# Antibody recognition of the Der KH-like domain

The target was the KH-like domain of the GTPase Der from *Solidesulfovibrio magneticus*.

Target sequence: IRIGTGELNRAMRASLDKHQPPLVNGRRAKFYYLTQAADAPPTFVFFVSDTERVRDSYIKYLENSLRKLFGIATAPVKVVCRASH

Starting antibody Fv: VH: EVQLVESGGGLVQPGGSLRLSCVASGLTFSNSYLSWVRQAPGKGLEWVSAIDGDDDDTYYSDSVKGRFTISRDSSMNTLYLQMDSLRVEDTAVYFCARPLGVGIGGWYTGTLGLGYWGQGTLVTVSS VL: QSVVTQPPSVSAAPGQKVTISCSGGSFNIGLFTVSWYQQLPGTAPKLLIYDNDQRPSGIPDRFSGSKSGTSATLDITGLQTGDEADYYCGTIGSSFTRWVFGGGTKLTVL

Predicted complex (target, then binder):
Amino acid sequence: IRIGTGELNRAMRASLDKHQPPLVNGRRAKFYYLTQAADAPPTFVFFVSDTERVRDSYIKYLENSLRKLFGIATAPVKVVCRASH
Amino acid sequence: EVQLVESGGGLVQPGGSLRLSCVASGLTFSNSYLSWVRQAPGKGLEWVSAIDGDDDDTYYSDSVKGRFTISRDSSMNTLYLQMDSLRVEDTAVYFCARPLGVGIGGWYTGTLGLGYWGQGTLVTVSS
Amino acid sequence: QSVVTQPPSVSAAPGQKVTISCSGGSFNIGLFTVSWYQQLPGTAPKLLIYDNDQRPSGIPDRFSGSKSGTSATLDITGLQTGDEADYYCGTIGSSFTRWVFGGGTKLTVL
């Protein structure tokens, strides 16, 4: 499956609005952008302010949100976070 | 009704200072990317600076970094731009702008484009 | 890398179609979404298109956007004399924290 970048970013915005990133050391990670880097398996790259503030449980939440929104029930999905610098 | 109103522009000599203000009504600056964008006479749009309405992290174009300071007062729904060491090339109309939507978690609202703009305030830097 | 290029001017007759291009690189337009702005003479910019191809409420469907690779386009159909304006594309620069605007395109309706 290949999902357009506009749809991905609208989905990310909705997911963040529903459940914001947790505080880690007094600040929240900022999620700047989402893109799809590969099709098989679908590989999603989140560009963030600081990877150290991104908890594994939050990444799982985002993955599950993407699965629900785009109908990716059981297929493997890869999620990667990269810092903006 | 949504309005952004800039003020504080005027005539100043090179090396001088001005402070611009932008007051919002009908929309919030909280949880939003708040920007200054300028336009020199007869020229295009140039992004100047932004502040994250959640945590007050600030960002600057290379042309103004070290000379301009963006800030806000969340209790007054007001955005500021302190401009120091002004140069002739800073002459422009200065707009404040905000993304179409608001959100938590930073810059993702920047992908919505700058949906709200003030009328602009003119800054003229001239001997 | 931070530069996004538009033609300086385009023109067409009323009722015609015009296409305005916005060219960049893999680290701005190739990676990020594009927005388009109309600036009528003496006024503030107005958002026409966001997320490459989405219209805010109140923008008629004769304005449409698209993106392919490192290039984006704004199409305006059914040109009206009131469409005579400057048009800008905008995107996020390589640092993810800075906006970048194209140089602008003056549309003349002849």
């Amino acid at each position: 499956i290949r999902i357009g970048t506009g749809e991905l970013n609208r989905a990310m915005r909705a997911s963040l609005d529903k459940h914001q990133p947790p505080l880690v050391n007094g600040r929240r990670a900022k999620f700047y952008y989402l893109t799809q880097a590969a099709d098989a398996p679908p590989t999603f790259v989140f560009f963030v302010s600081d990877t150290e503030r991104v908890r594994d449980s939050y990444i799982k939440y985002l993955e599950n949100s993407l699965r629900k929104l785009f109908g990716i029930a059981t297929a493997p999905v890869k999620v990667v976070c990269r810092a903006s610098h | 009704e949504v309005q952004l109103v800039e003020s504080g522009g005027g005539l100043v000599q090179p090396g001088g200072s001005l402070r611009l203000s932008c007051v919002a009504s009908g929309l919030t600056f909280s949880n939003s990317y708040l920007s200054w964008v300028r336009q020199a006479p007869g020229k295009g749009l140039e992004w100047v600076s932004a502040i994250d309405g959640d945590d007050d992290d600030t960002y600057y174009s290379d042309s103004v970094k070290g000379r301009f300071t963006i800030s806000r007062d969340s209790s007054m729904n007001t955005l500021y731009l302190q401009m120091d060491s002004l140069r002739v090339e800073d002459t422009a109309v200065y707009f404040c702008a905000r993304p179409l939507g608001v959100g938590i978690g930073g810059w993702y609202t920047g992908t919505l484009g700058l949906g709200y703009w003030g009328q602009g305030t003119l800054v003229t830097v001239s001997s | 890398q931070s530069v996004v290029t538009q033609p300086p001017s385009v023109s067409a007759a009323p009722g015609q179609k015009v296409t305005i291009s916005c060219s960049g690189g893999s680290f701005n337009i190739g990676l990020f979404t594009v927005s388009w702005y109309q600036q009528l003479p003496g006024t503030a910019p107005k958002l026409l298109i966001y997320d490459n191809d989405q219209r805010p409420s109140g923008i008629p469907d004769r304005f449409s956007g698209s993106k392919s690779g490192t290039s984006a386009t704004l199409d305006i159909t059914g040109l009206q004399t009131g469409d005579e304006a400057d048009y800008y594309c905008g995107t996020i620069g390589s640092s993810f924290t800075r906006w970048v605007f194209g140089g602008g395109t003056k549309l003349t309706v002849l």

Nothing was measured in a lab: every structure and effect came from computational prediction.

## Round 1: HC Y59E + HC L112I

Carrying HC Y59E + HC L112I (HC is the heavy chain, LC the light, each numbered sequentially), the antibody was predicted to bind far more strongly than the starting design, and it became the current lead. Position 59, in CDR-H2, lost its hydrogen bond to the target's K30, while HC I112, in CDR-H3, lay against the target's R13 as leucine had.

The antibody also shifted. HC D55 and HC D57 gave up salt bridges, but HC W107 reached the target's L16, and HC Y108 its K30 and Y32. This new packing may explain the gain, though neither substitution could be credited alone.

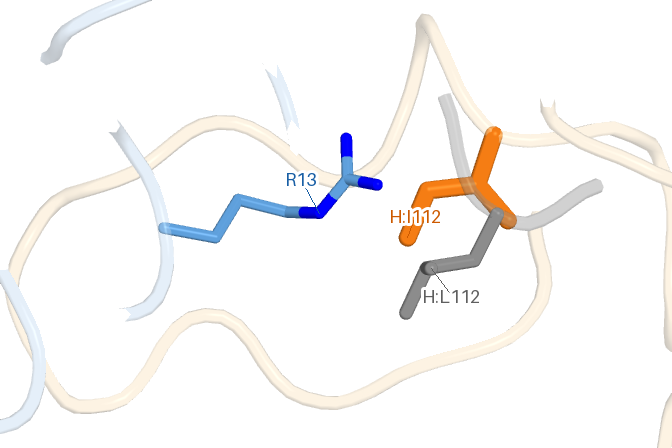
HC L112I beside target R13, with the old side chain gray, the new one orange and target residues blue. Throughout, dashed lines are the polar contacts of just the one model drawn; the description keeps to bonds found in a majority of the models.

## Round 2: HC D54Q + LC D51W

Think of HC D54Q + LC D51W as a large predicted downgrade to binding. Both removed a negative charge. HC D54 had formed a salt bridge with the target's K30, and LC D51, in CDR-L2, had paired with its helical R10 and R13. Glutamine found no lasting partner, and tryptophan only rested on the target's G6 and N9. Salt bridges returned at HC D55 and HC D57, evidently without making up the loss.

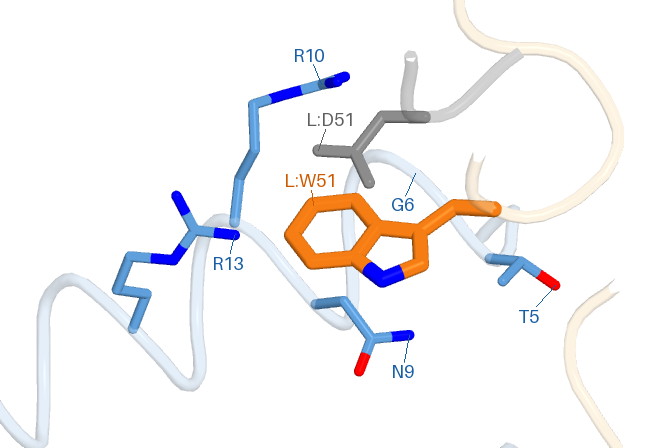
LC D51W with target G6, N9, R10 and R13.

## Round 3: HC D57S + LC F32S

If HC D57S + LC F32S were made, binding would probably be compromised, according to the prediction. HC position 57 had no stable contact either way. In CDR-L1, serine still touched the target's Y33, as phenylalanine had, and added a backbone hydrogen bond to its T5. The contacts did not explain the decline.

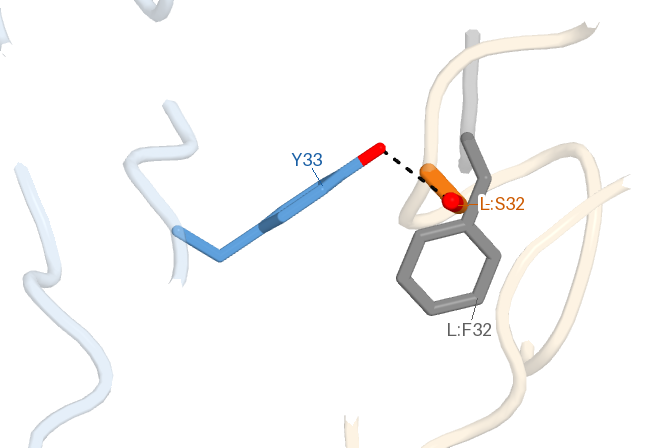
LC F32S beside target Y33.

## Round 4: HC I112L + LC T33P

Against the current lead, HC I112L + LC T33P was predicted to leave the antibody a far poorer binder. LC T33 had touched the target's T5 and made a backbone hydrogen bond to Y33, on a target strand. Proline, which has no backbone NH to donate, lost both, a plausible cause of the decline. However, the restored HC leucine only grazed the target's R13 and the antibody moved, so the blame could not be divided.

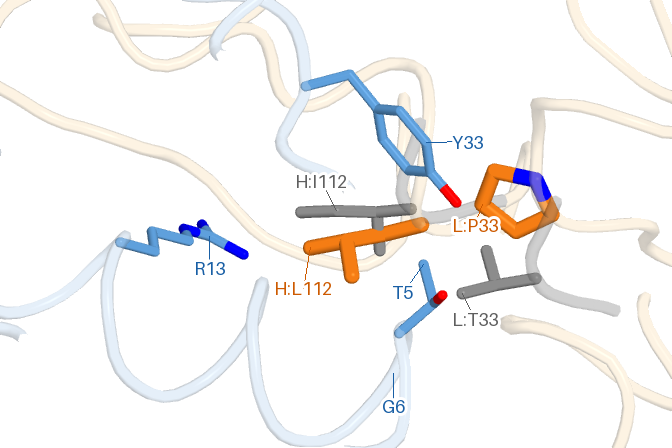
LC T33P and HC I112L with target T5, G6, R13 and Y33.

## Round 5: LC L31F + LC F32Y

With LC L31F + LC F32Y, the antibody was expected to bind more strongly, and this design became the current lead. LC L31 had offered just a backbone hydrogen bond to the target's Y33. Phenylalanine kept it and spread its ring over the target's Y33, T35 and F47, a strand surface suited to a flat, nonpolar group. LC Y32 simply preserved the old contact with target Y33, so position 31 was the likelier, though unproven, contributor.

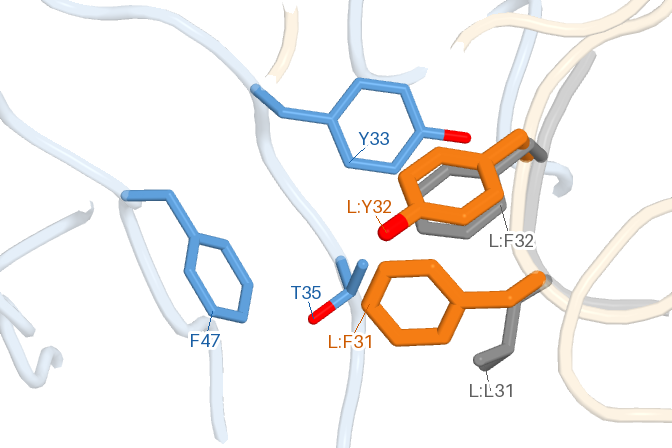
LC L31F and LC F32Y with target Y33, T35 and F47.

## Round 6: HC G105L + LC S94M

HC G105L + LC S94M amounted to a predicted downgrade to binding. In CDR-H3, glycine had skimmed the target's loop residues Q20 and P21, and leucine rested against Q20. LC position 94 had no consistent partner before or after. The contacts gave no clear cause, although the loop may have needed glycine's conformational freedom.

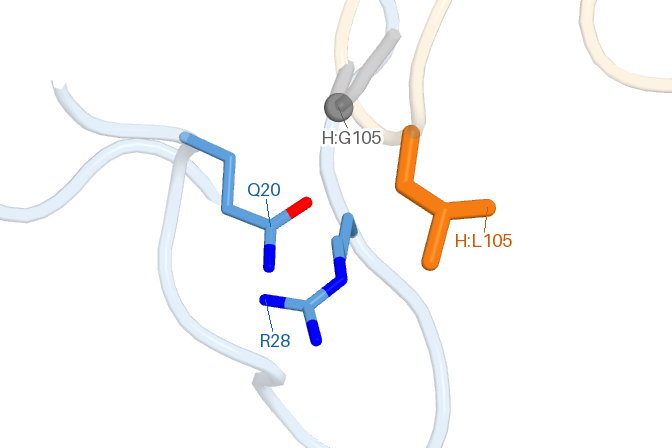
HC G105L with target Q20 and R28.

## Round 7: LC Y32F + LC F96S

Were LC Y32F + LC F96S made, modelled binding would be severely compromised. Position 32 kept its contact with the target's Y33. In CDR-L3, however, LC F96 had nestled among the target's Y32, Y33, F47 and S84, and serine reached only Y32. HC T111 also lost a hydrogen bond to the target backbone. Uncovering this aromatic patch seemed the main cost, although the two changes were not separated.

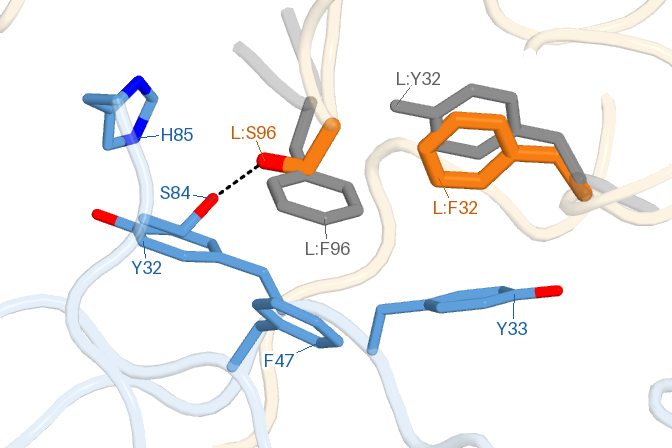
LC F96S and LC Y32F with target Y32, Y33, F47, S84 and H85.

## Round 8: HC D52E

Relative to the current lead, HC D52E left predicted binding essentially unchanged and was not kept. The longer glutamate preserved the salt bridge to the target's K30 and also lay against that lysine, while HC D54 switched from K30 to the target's R27. These long, flexible basic side chains apparently accommodated more than one arrangement of acids.

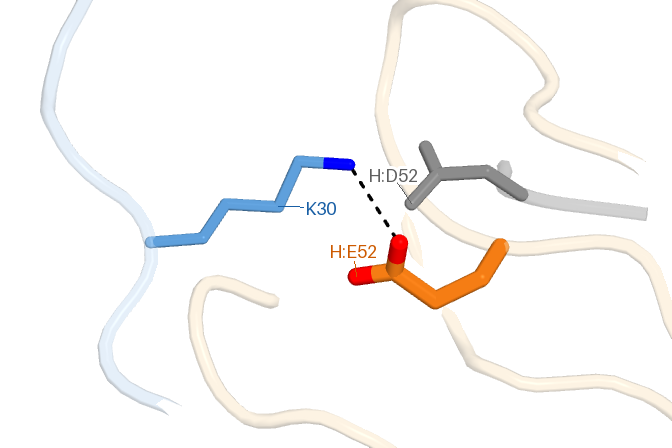
HC D52E beside target K30.

## Round 9: LC T33L

Carrying LC T33L, the antibody was predicted to be a stronger binder, and it became the current lead. Leucine retained threonine's backbone hydrogen bond to the target's Y33 and its packing with T5 and Y33, and extended to N9 on the target helix. It probably filled the space between helix and strand better.

HC G105 and HC T111 gained hydrogen bonds to the target's D17 and R13, respectively. A few other contacts lapsed, including that between LC Y32 and target Y33.

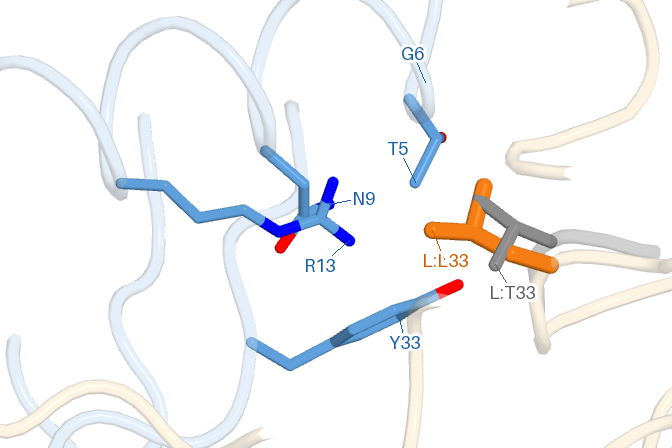
LC T33L with target T5, G6, N9, R13 and Y33.

## Round 10: HC W107F + LC L33Q

Think of HC W107F + LC L33Q as a steep downgrade to computed binding. Tryptophan had lain against the target's R13 and L16 while hydrogen bonding to its D17. Phenylalanine kept that packing and added the target's M12, but had no ring NH to offer D17. Glutamine gained a hydrogen bond to the target's Y33 but lost N9. The HC G105 and HC T111 bonds gained with leucine also disappeared, and either substitution could have been responsible.

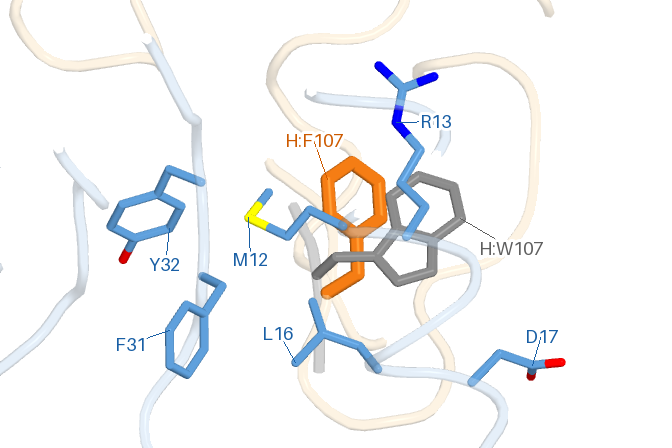
HC W107F with target M12, R13, L16 and D17.

## Round 11: LC F31A + LC L33N

If LC F31A + LC L33N were made, binding would be expected to suffer. Both positions kept their backbone hydrogen bonds to the target's Y33, but alanine gave up the ring's contacts with Y33, T35 and F47. Asparagine lost the target's N9 while hydrogen bonding to its T5 and the backbone of G6. The extra polar contacts apparently could not replace the lost packing.

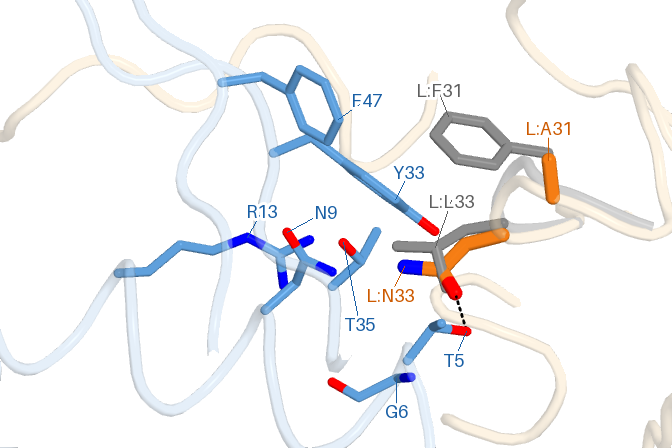
LC L33N and LC F31A with target T5, G6, N9, Y33, T35 and F47.

## Round 12: LC L33Y + LC F96L

Against the current lead, LC L33Y + LC F96L was predicted to make a much poorer binder. The complex could not be modelled reliably, so the new contacts were unknown. Tyrosine may have crowded the space beside the target's T5 and N9, or leucine may have covered its aromatic patch less well than phenylalanine.

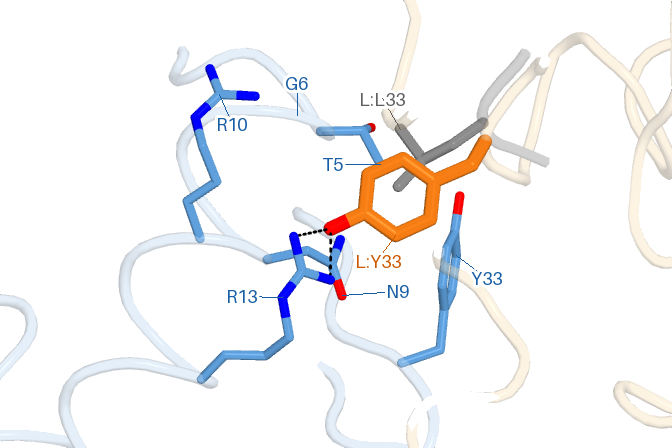
LC L33Y with target T5, G6, N9 and Y33.

## Round 13: HC Y108N + HC I112V

With HC Y108N + HC I112V, the antibody was a weaker binder in the prediction. HC Y108 had leaned on the target's K30 and Y32 and formed a main-chain hydrogen bond with its F31. Asparagine retained only Y32. Valine, one carbon smaller than isoleucine, no longer held against the target's R13, and neighbouring CDR-H3 contacts fell away too. Together, the smaller side chains seemed to loosen the loop's fit.

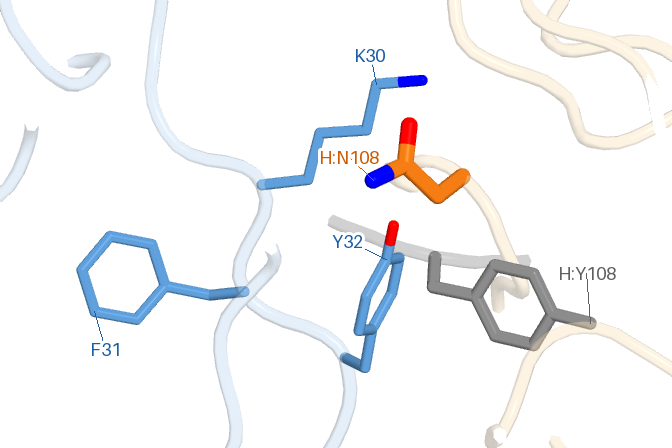
HC Y108N with target K30, F31 and Y32.

## Round 14: HC D54E + LC S95G

HC D54E + LC S95G came out as a roughly neutral change for predicted binding, and the current lead stayed. Glutamate lost aspartate's salt bridge and packing with the target's K30, while glycine, like serine, only brushed its S84 and H85. The HC D54 bridge therefore looked dispensable, perhaps because HC D52 also served K30.

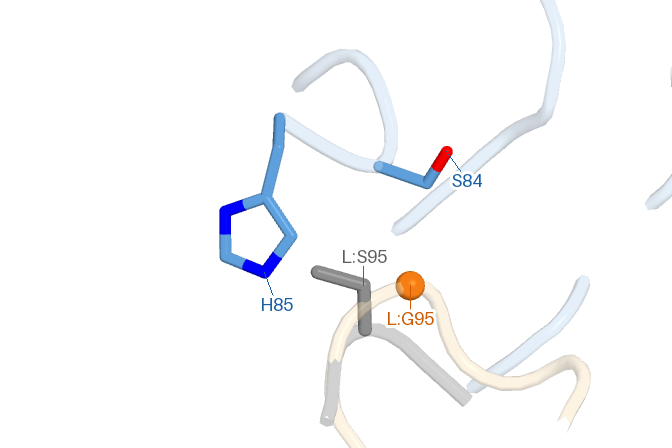
LC S95G with target S84 and H85.

## Round 15: LC D51G

If LC D51G were made, binding would probably be badly compromised, the prediction indicated. Aspartate had bridged the target's R10 and R13, whereas glycine made no lasting contact. The antibody shifted, and HC G105 lost its bond to the target's D17. This single substitution suggested that the acid was an anchor, consistent with the tryptophan variant in round 2.

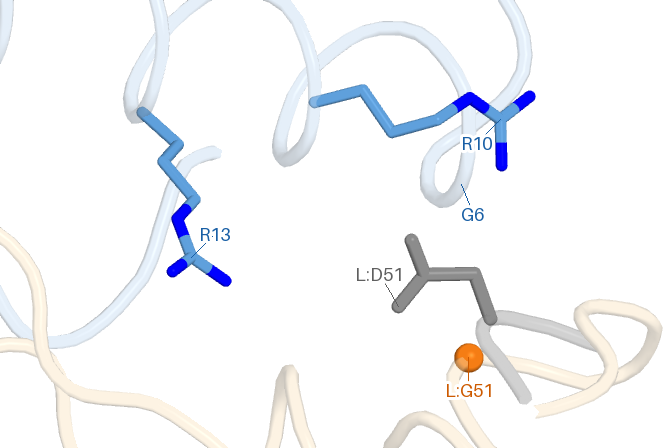
LC D51G with target G6, R10 and R13.

## Round 16: LC S95Q + LC F96N

Compared with the current lead, LC S95Q + LC F96N was predicted to leave a poorer binder. Glutamine turned a glancing contact into packing and a hydrogen bond with the target's H85. Asparagine kept the target's Y32 and hydrogen bonded to its S84, but lost Y33 and F47. New polar contacts again seemed insufficient to replace an aromatic ring.

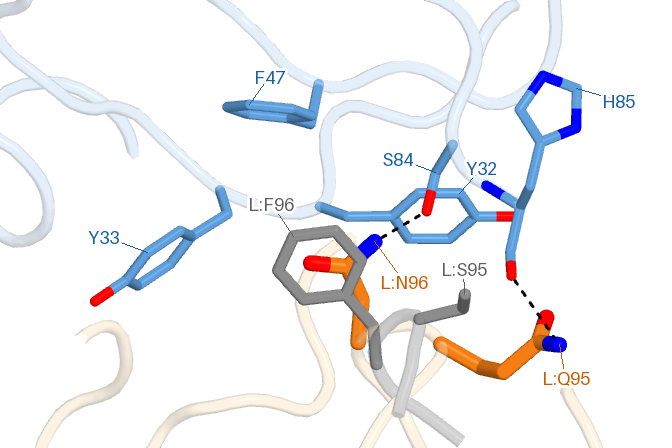
LC F96N and LC S95Q with target Y32, Y33, F47, S84 and H85.

## The final design

The best design was that of round 9, carrying HC Y59E + HC L112I + LC L31F + LC F32Y + LC T33L. Its interface was modelled with confidence, and it was predicted to bind far better than the starting antibody.

Final Fv: VH: EVQLVESGGGLVQPGGSLRLSCVASGLTFSNSYLSWVRQAPGKGLEWVSAIDGDDDDTEYSDSVKGRFTISRDSSMNTLYLQMDSLRVEDTAVYFCARPLGVGIGGWYTGTIGLGYWGQGTLVTVSS VL: QSVVTQPPSVSAAPGQKVTISCSGGSFNIGFYLVSWYQQLPGTAPKLLIYDNDQRPSGIPDRFSGSKSGTSATLDITGLQTGDEADYYCGTIGSSFTRWVFGGGTKLTVL

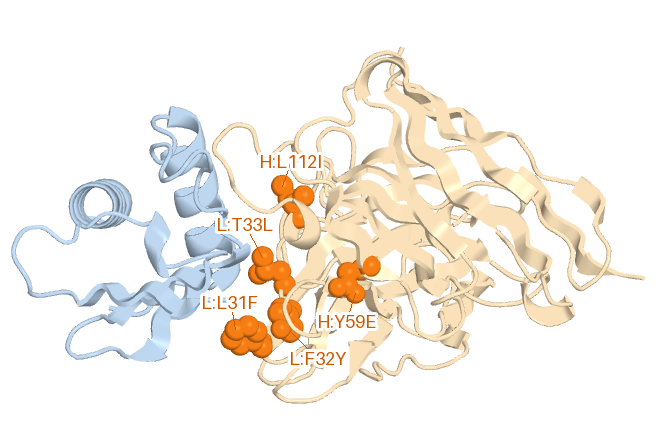
The final complex, with the target pale blue, the antibody pale orange and side chains that differ from the start as orange spheres.

## What this target wants from a binder

On the target's strands, the predictions favored aromatic cover: LC F31 over Y33, T35 and F47, and LC F96 over Y32, Y33, F47 and S84. Between strand and helix they favored leucine at LC position 33, with the backbones of LC positions 31 and 33 hydrogen bonded to target Y33.

On the helix, they favored an acid at LC position 51 facing the target's R10 and R13, the clearest single requirement. Evidence from paired substitutions also supported HC W107 against the target's L16 and D17, HC I112 against its R13, HC Y108 against its K30 and Y32, and glycine at HC position 105. The CDR-H2 acids facing the target's R27 and K30 were more forgiving, with glutamate tolerated at position 52 or 54.

The predictions argued against removing the LC D51 charge, placing proline or a bulky ring at LC position 33, and trading nonpolar packing for small or polar side chains, even where these added hydrogen bonds.